A minibinder against an archaeal phosphoribosyltransferase

The starting design is a 92-residue minibinder that lays its first two helices against a phosphoribosyltransferase from Archaea. Helix 1 mainly follows the target's N-terminal strand and the acidic helix after it, while helix 2 covers a loop and its flanking helices near the C-terminus.

Target sequence: MQYLRLYWDDIEELCIEIAREIKKRRLDFDIIIGLARGGLIPSRILSDLLDNDELYTVRVKFYSGIAETEDEPRIIHPVQIDVSGKNILLVDDIADTGRSLMLAQKHLKDKKAGKVTVVTLIKKPSSKFIPDIYVQDTDAWVIFPWEVRETVRLLASKYNGDELQEALRQAEITNSEAKEALEP

Starting design: SAEIERILRKVSRITQRNVKKKEKKKADILKDIFSNMDNAGEGSEKALKNVEKLSKEFLKAAAESGSKKDIEDFKEIFKEFMKFMARLKAAQ

Predicted structure:
Amino acid sequence: MQYLRLYWDDIEELCIEIAREIKKRRLDFDIIIGLARGGLIPSRILSDLLDNDELYTVRVKFYSGIAETEDEPRIIHPVQIDVSGKNILLVDDIADTGRSLMLAQKHLKDKKAGKVTVVTLIKKPSSKFIPDIYVQDTDAWVIFPWEVRETVRLLASKYNGDELQEALRQAEITNSEAKEALEP
Amino acid sequence: SAEIERILRKVSRITQRNVKKKEKKKADILKDIFSNMDNAGEGSEKALKNVEKLSKEFLKAAAESGSKKDIEDFKEIFKEFMKFMARLKAAQ
Repeated sequence: MQYLRLYWDDIEELCIEIAREIKKRRLDFDIIIGLARGGLIPSRILSDLLDNDELYTVRVKFYSGIAETEDEPRIIHPVQIDVSGKNILLVDDIADTGRSLMLAQKHLKDKKAGKVTVVTLIKKPSSKFIPDIYVQDTDAWVIFPWEVRETVRLLASKYNGDELQEALRQAEITNSEAKEALEP
Repeated sequence: SAEIERILRKVSRITQRNVKKKEKKKADILKDIFSNMDNAGEGSEKALKNVEKLSKEFLKAAAESGSKKDIEDFKEIFKEFMKFMARLKAAQ
């Protein structure tokens, strides 16, 4: 498994690149929407970089249905304001499968939004949805700075002993971070 | 430990660059260096020796790939790490 660990200053740099591309294309937005959870921090940074404080959220969650063999995405927190005719910047951290972004985009269009421009920091080759702007394409397991603890716990649920130690090394997780994440 | 964390982040930035360029050999060596620097900062003499061996291996791989930037950045980090380890030893 290949990992790509990102730190907070990496996130700032990626957001600056998104903002530069937005300005270069002379795109303008009435509303910024962060797709919770991963889009919360990038959208907050972009709110500052673009001088636009009209920041709101939408949340998609995946559920297993009784007869379903695959999880179904659902909007559990819809957009909080009237978006009719508004030009929207929809922000997430990564386009992985693209399913949550496709659903969020459909939700906004169903609410009669104007143009919806989608940005992510990262895009995986596997994504069926291609954001309008993204900075980096990678097939690595990306570890964002806000999910280090969550990642350690997931690795510990999958691996033990030497396999866990190898996964932690490949993920560039320090002994201190692993200890903190696994303490009761 | 804030100093070792800053050093480790600098190593990881070279790793990120090599992952992006699909330089797997250099990236793998750097991940081993990262782990051994972390262990050396906790007092492992074995890990410190490993850092020295892996550093030579990395610099050789970086030279073979023609990456002057990797060589320059890593030499600065290694110097910083060795100064940190010397201070840690002196405090004991």

The two binder helices converge on target E172 in that loop, with target Y7 close by. All structures and outcomes here are computed rather than measured, so read every effect on binding as a prediction. Each variant is built on the working design, the best so far, and compared with it.

With L8I, the predicted interaction is essentially undisturbed. Leucine and isoleucine both only graze target T174 from helix 1, so the branching probably matters little. L8 stays.

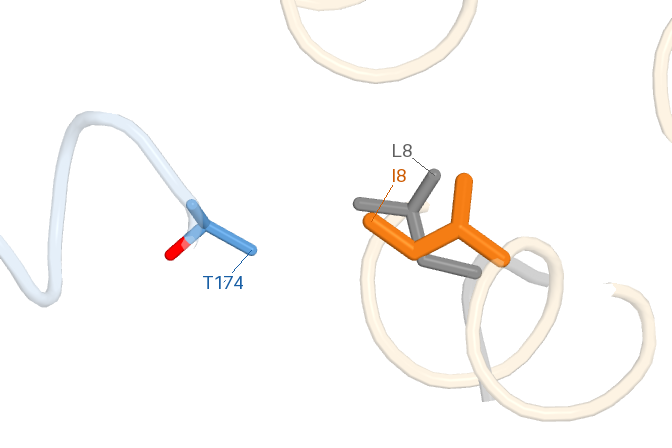
L8I beside target T174, with the old side chain gray, the new one orange and target residues blue. Each close-up shows one of several predicted models, with close polar atoms joined by dashes; the description keeps to bonds found in a majority of the models.

T15R and Q16M together are predicted to weaken binding. On helix 1, R15 adds a salt bridge to the threonine's contact with target E172. M16 still rests against target L4 but cannot make the glutamine's hydrogen bonds to target D10 and the R5 backbone. Binder K31 also loses its bonds to the target backbone. These losses may outweigh the new polar contacts here and on helix 2, though neither substitution can be blamed alone. Both are dropped.

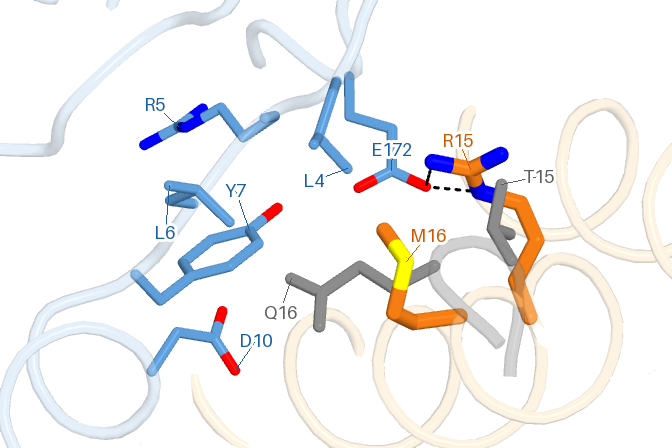
T15R and Q16M with target L4, R5, D10 and E172.

With R9D, the modeled association deteriorates sharply. The arginine on helix 1 lies against target Y7, whereas the aspartate variant cannot be placed reliably on the target. A short acid plausibly covers the ring poorly and is unwelcome near the target's acidic helix. R9 stays.

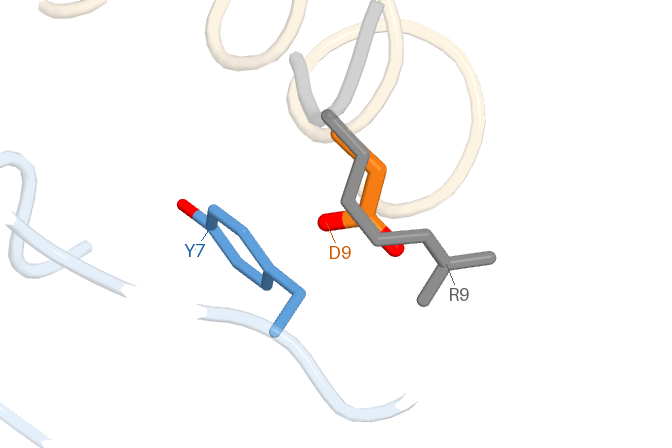
R9D with target Y7.

F34K, on helix 2, severely undermines the predicted interaction. The phenylalanine lies across target E172 and T174. Lysine gives up T174, forms a salt bridge with E172 and hydrogen bonds to target Y7 and the E172 backbone, but brings its charge close to target R5. Repulsion and the cost of burying a charge may exceed what the new bonds return, and F34 is kept.

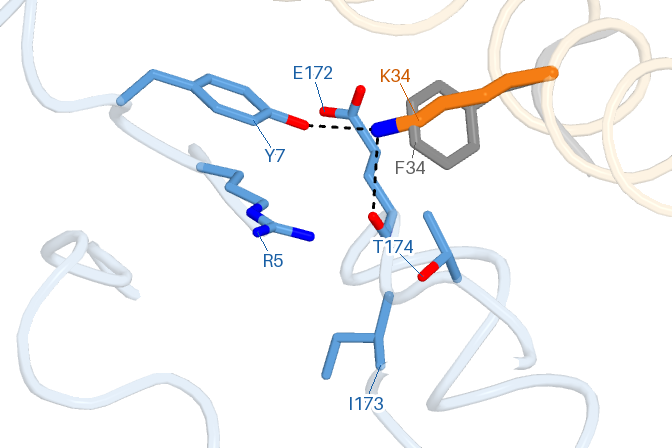
F34K among target R5, Y7, E172 and T174.

D38L is predicted to weaken binding greatly. The aspartate on helix 2 sits against target T174 and N175 and accepts a hydrogen bond from the N175 backbone. Leucine keeps only the T174 contact, and binder F34 and N39 lose contacts too, suggesting that the aspartate anchors this stretch of helix. D38 stays.

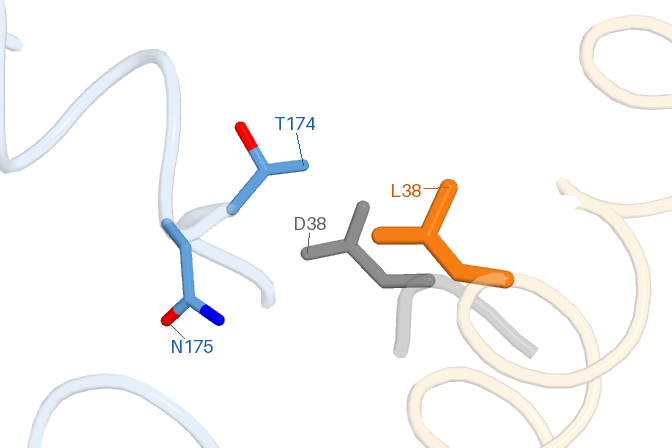
D38L with target T174 and N175.

With N39L, the computed association seems to hold. A hydrogen bond from helix 2 to target N175 gives way to a glancing contact, so that bond looks dispensable. The working design is unchanged.

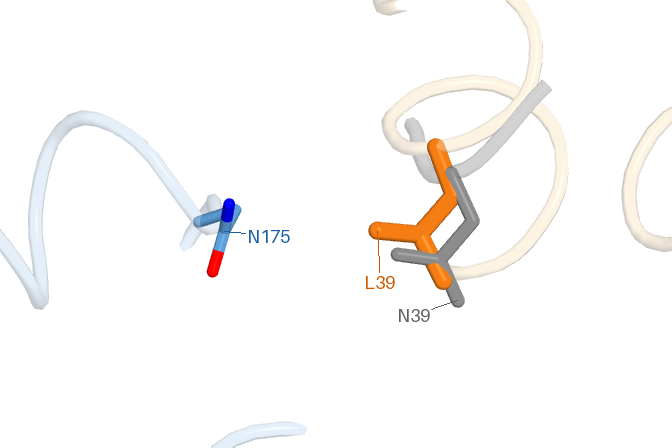
N39L beside target N175.

V19F reinforces the predicted interaction. Valine on helix 1 meets Q2 and L4 of the target strand, and phenylalanine keeps both while reaching target A140. The extra nonpolar coverage probably helps, even though binder Q16 slips off target L4 and binder K31 off target E172. F19 enters the working design.

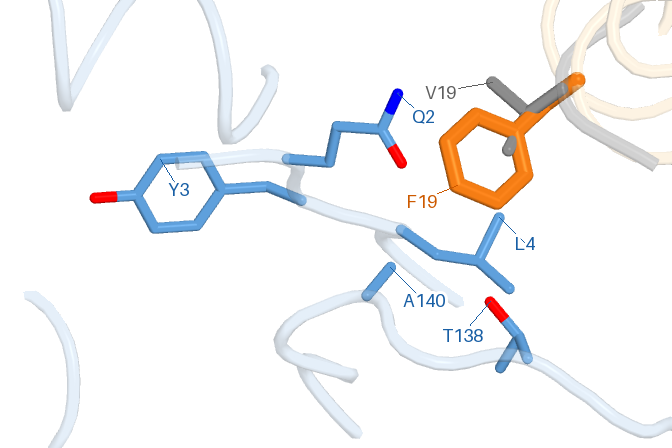
V19F with target Q2, L4 and A140.

K20L is predicted to leave binding about the same. The lysine on helix 1 has no settled partner, and leucine only brushes target L4, Q136 and T138, perhaps too lightly to matter in this setting. The variant is not carried forward.

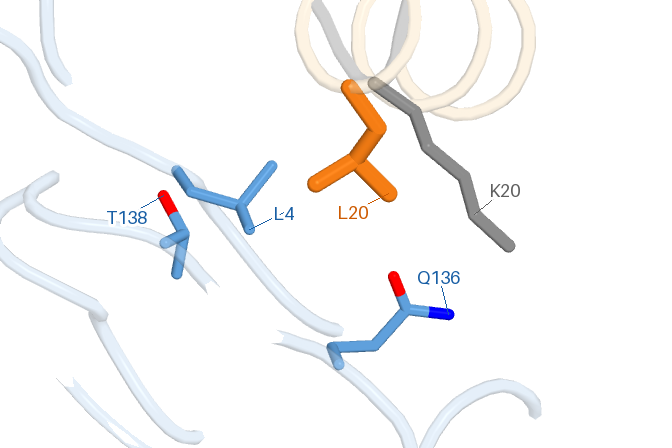
K20L with target L4, Q136 and T138.

With K31H, the modeled association holds. Histidine on helix 2 keeps the lysine's hydrogen bond to the backbone of target Q170, loses the one to the backbone of target Y3 and gains contact with target E172. The trade appears roughly even, and K31 stays.

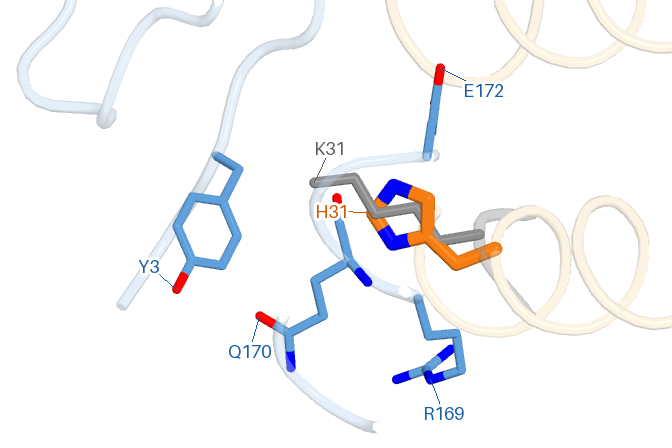
K31H with target Y3, Q170 and E172.

S12K badly undermines the predicted interaction. The serine on helix 1 tucks against target Y7 and hydrogen bonds to target E172. The lysine variant yields no trustworthy arrangement to inspect, but I suspect there is too little room for a long side chain, however attractive the nearby acid. S12 is kept.

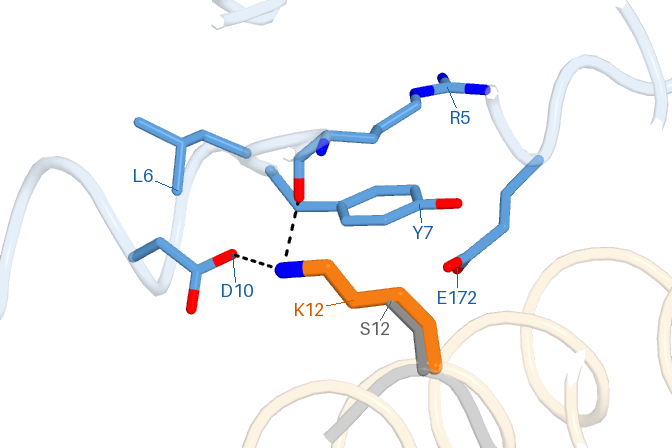
S12K with target R5, Y7, D10 and E172.

F19Y is predicted to weaken binding. Where phenylalanine covers target Q2, L4 and A140, tyrosine merely skims Q2, and binder Q16 loses its hydrogen bond to target D10. The added hydroxyl may be hard to accommodate on this partly nonpolar patch. The working design keeps F19.

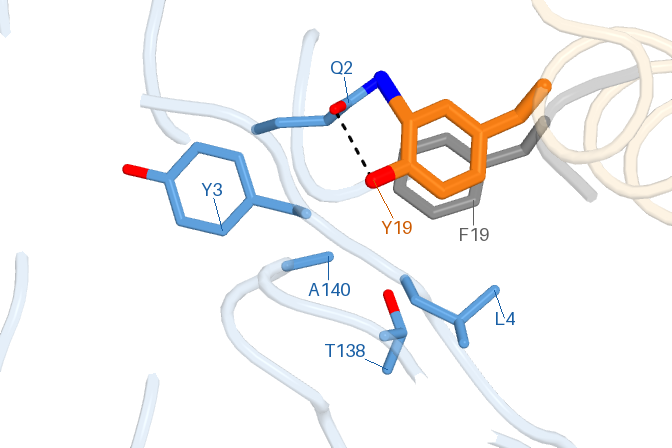
F19Y with target Q2, L4 and A140.

With R13K and K20L together, the computed association improves. On helix 1, position 13 keeps its salt bridge to target D9 and exchanges target E13 for D10, while L20 settles against target Q136, where the lysine had no stable contact. Binder S12 and T15 gain hydrogen bonds to target Y7 and E172, respectively. Since K20L alone is neutral, R13K seems to be needed, either by itself or in concert with the leucine. Both are carried forward.

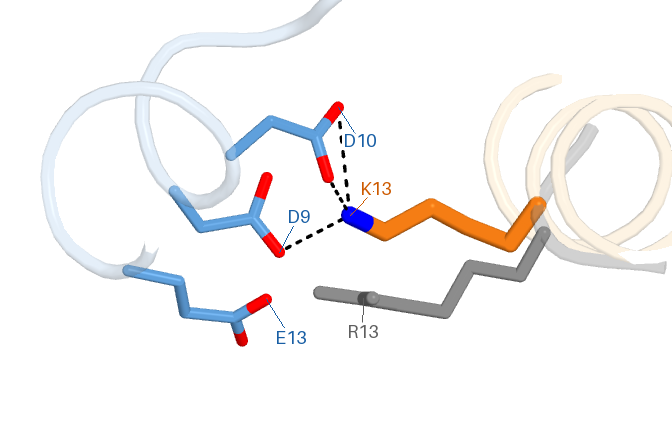
R13K with target D9, D10 and E13.

S12M with Q16K strongly undermines the predicted interaction. Methionine spreads over target R5, Y7 and E172 but forfeits the serine's hydrogen bonds. K16 forms a salt bridge with target D10 in place of the glutamine's hydrogen bonds to D10 and the target R5 backbone. Bulk and charge apparently cannot replace those directed bonds, although the two effects cannot be separated. Neither substitution is kept.

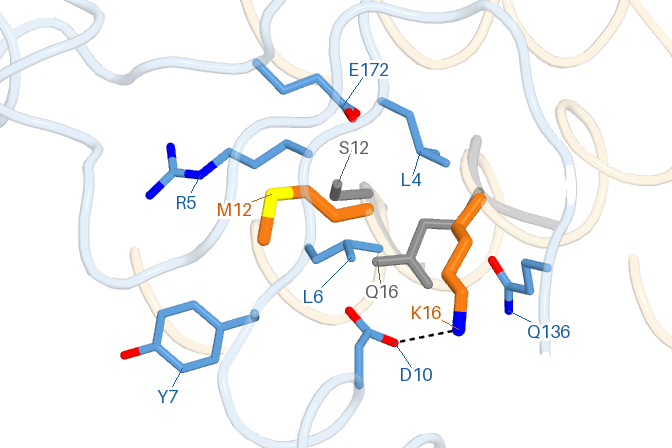
S12M and Q16K with target R5, Y7, D10 and E172.

D32S is predicted to leave binding much as it is. A salt bridge from helix 2 to target R169 becomes a hydrogen bond, suggesting that a neutral polar partner suffices. D32 stays.

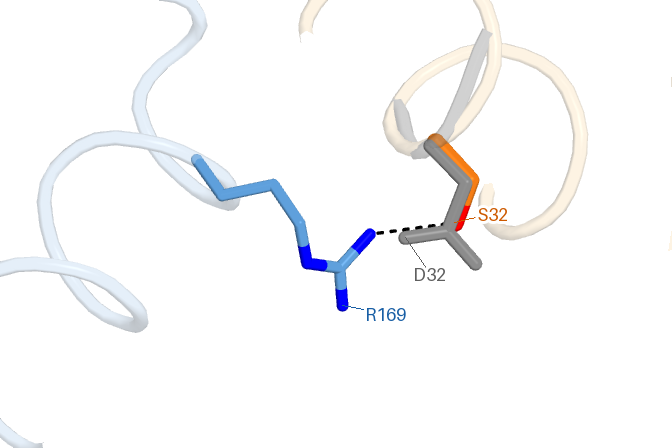
D32S beside target R169.

With F34N, the modeled association deteriorates. The smaller, polar asparagine hardly reaches target E172 and leaves target T174. Binder E5 and L8 pick up contact with T174, but apparently do not make up for the ring. F34 is retained.

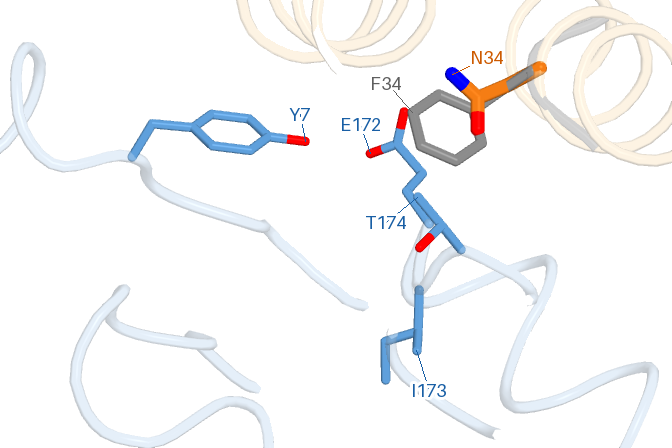
F34N with target Y7, E172 and T174.

K31I with F34G heavily undermines the predicted interaction. Isoleucine leans on target R169 and E172 but lacks the lysine's hydrogen bonds to target Y3 and Q170. Glycine makes no lasting contact and may also loosen helix 2. The result fits the other replacements of F34, but the share due to K31I is unknown. Both are dropped.

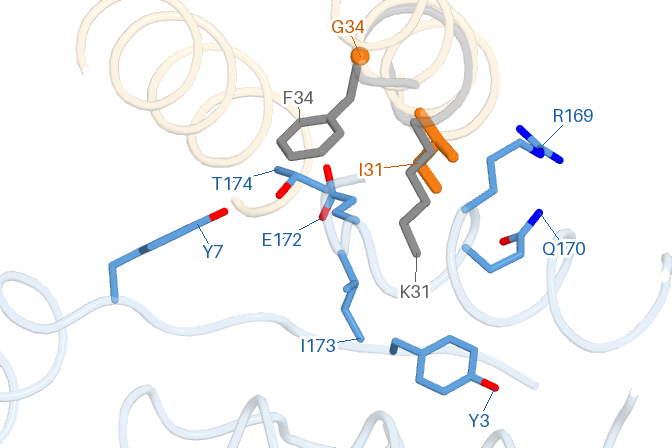
K31I and F34G with target Y3, R169, Q170, E172 and T174.

F19V is predicted to strengthen binding. The restored valine gives up target A140 and keeps Q2 and L4, while binder L20 extends onto target L4 and T138 and binder K31 gains a hydrogen bond to target Q2. Phenylalanine is favored alongside binder R13 and K20, so the preference seems to depend on the neighbors, perhaps because valine lets L20 sit closer to the target. V19 is carried forward.

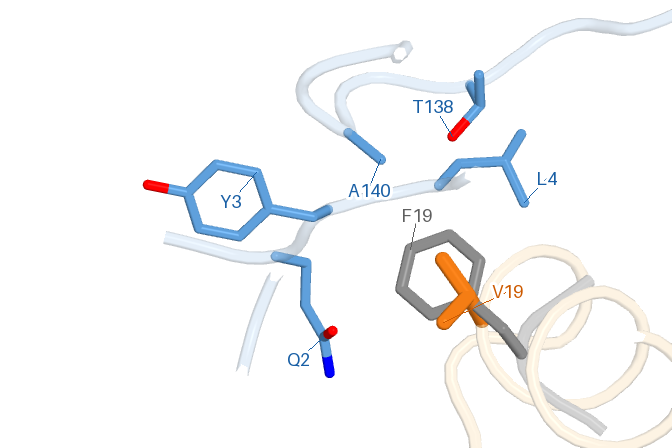
F19V with target Q2, L4, T138 and A140.

This variant is the best overall. It differs from the start only by R13K and K20L, yet is predicted to bind far better, with a confidently modeled interface.

Final design: SAEIERILRKVSKITQRNVLKKEKKKADILKDIFSNMDNAGEGSEKALKNVEKLSKEFLKAAAESGSKKDIEDFKEIFKEFMKFMARLKAAQ

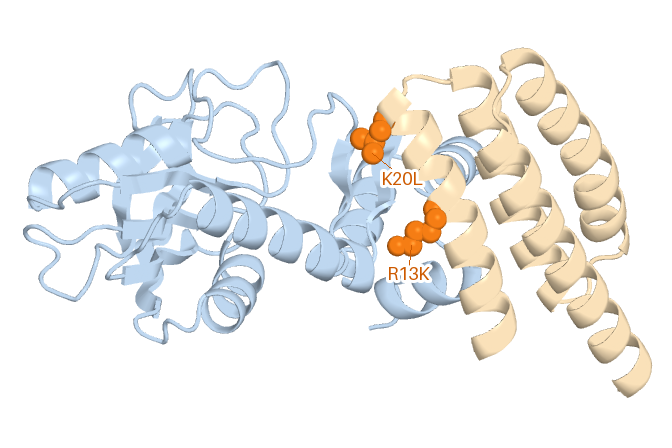
The final complex, with the target pale blue, the binder pale orange and the side chains changed by R13K and K20L as orange spheres.

On helix 1, the predictions favor a long arginine at position 9 against target Y7, a small hydrogen-bonding serine at 12 between target Y7 and E172, and threonine at 15 with glutamine at 16, bonding to target E172, D10 and the R5 backbone. They favor lysine at 13, facing target D9 and D10, combined with leucine at 20 over target L4, Q136 and T138. Position 19 does best with a nonpolar side chain sized to its neighbors, which in that combination means valine.

On helix 2, they favor phenylalanine at 34 across target E172 and T174, and aspartate at 38 to bond with the backbone of target N175. There is more latitude at 31, where lysine or histidine can bond to the backbone of target Q170, and at 32 and 39. The changes to avoid are an acid at 9, long side chains at 12, tyrosine at 19, loss of the ring at 34, and nonpolar replacements that sacrifice hydrogen bonds to the target backbone. An added salt bridge is no guarantee of better predicted binding when it comes at the expense of these contacts.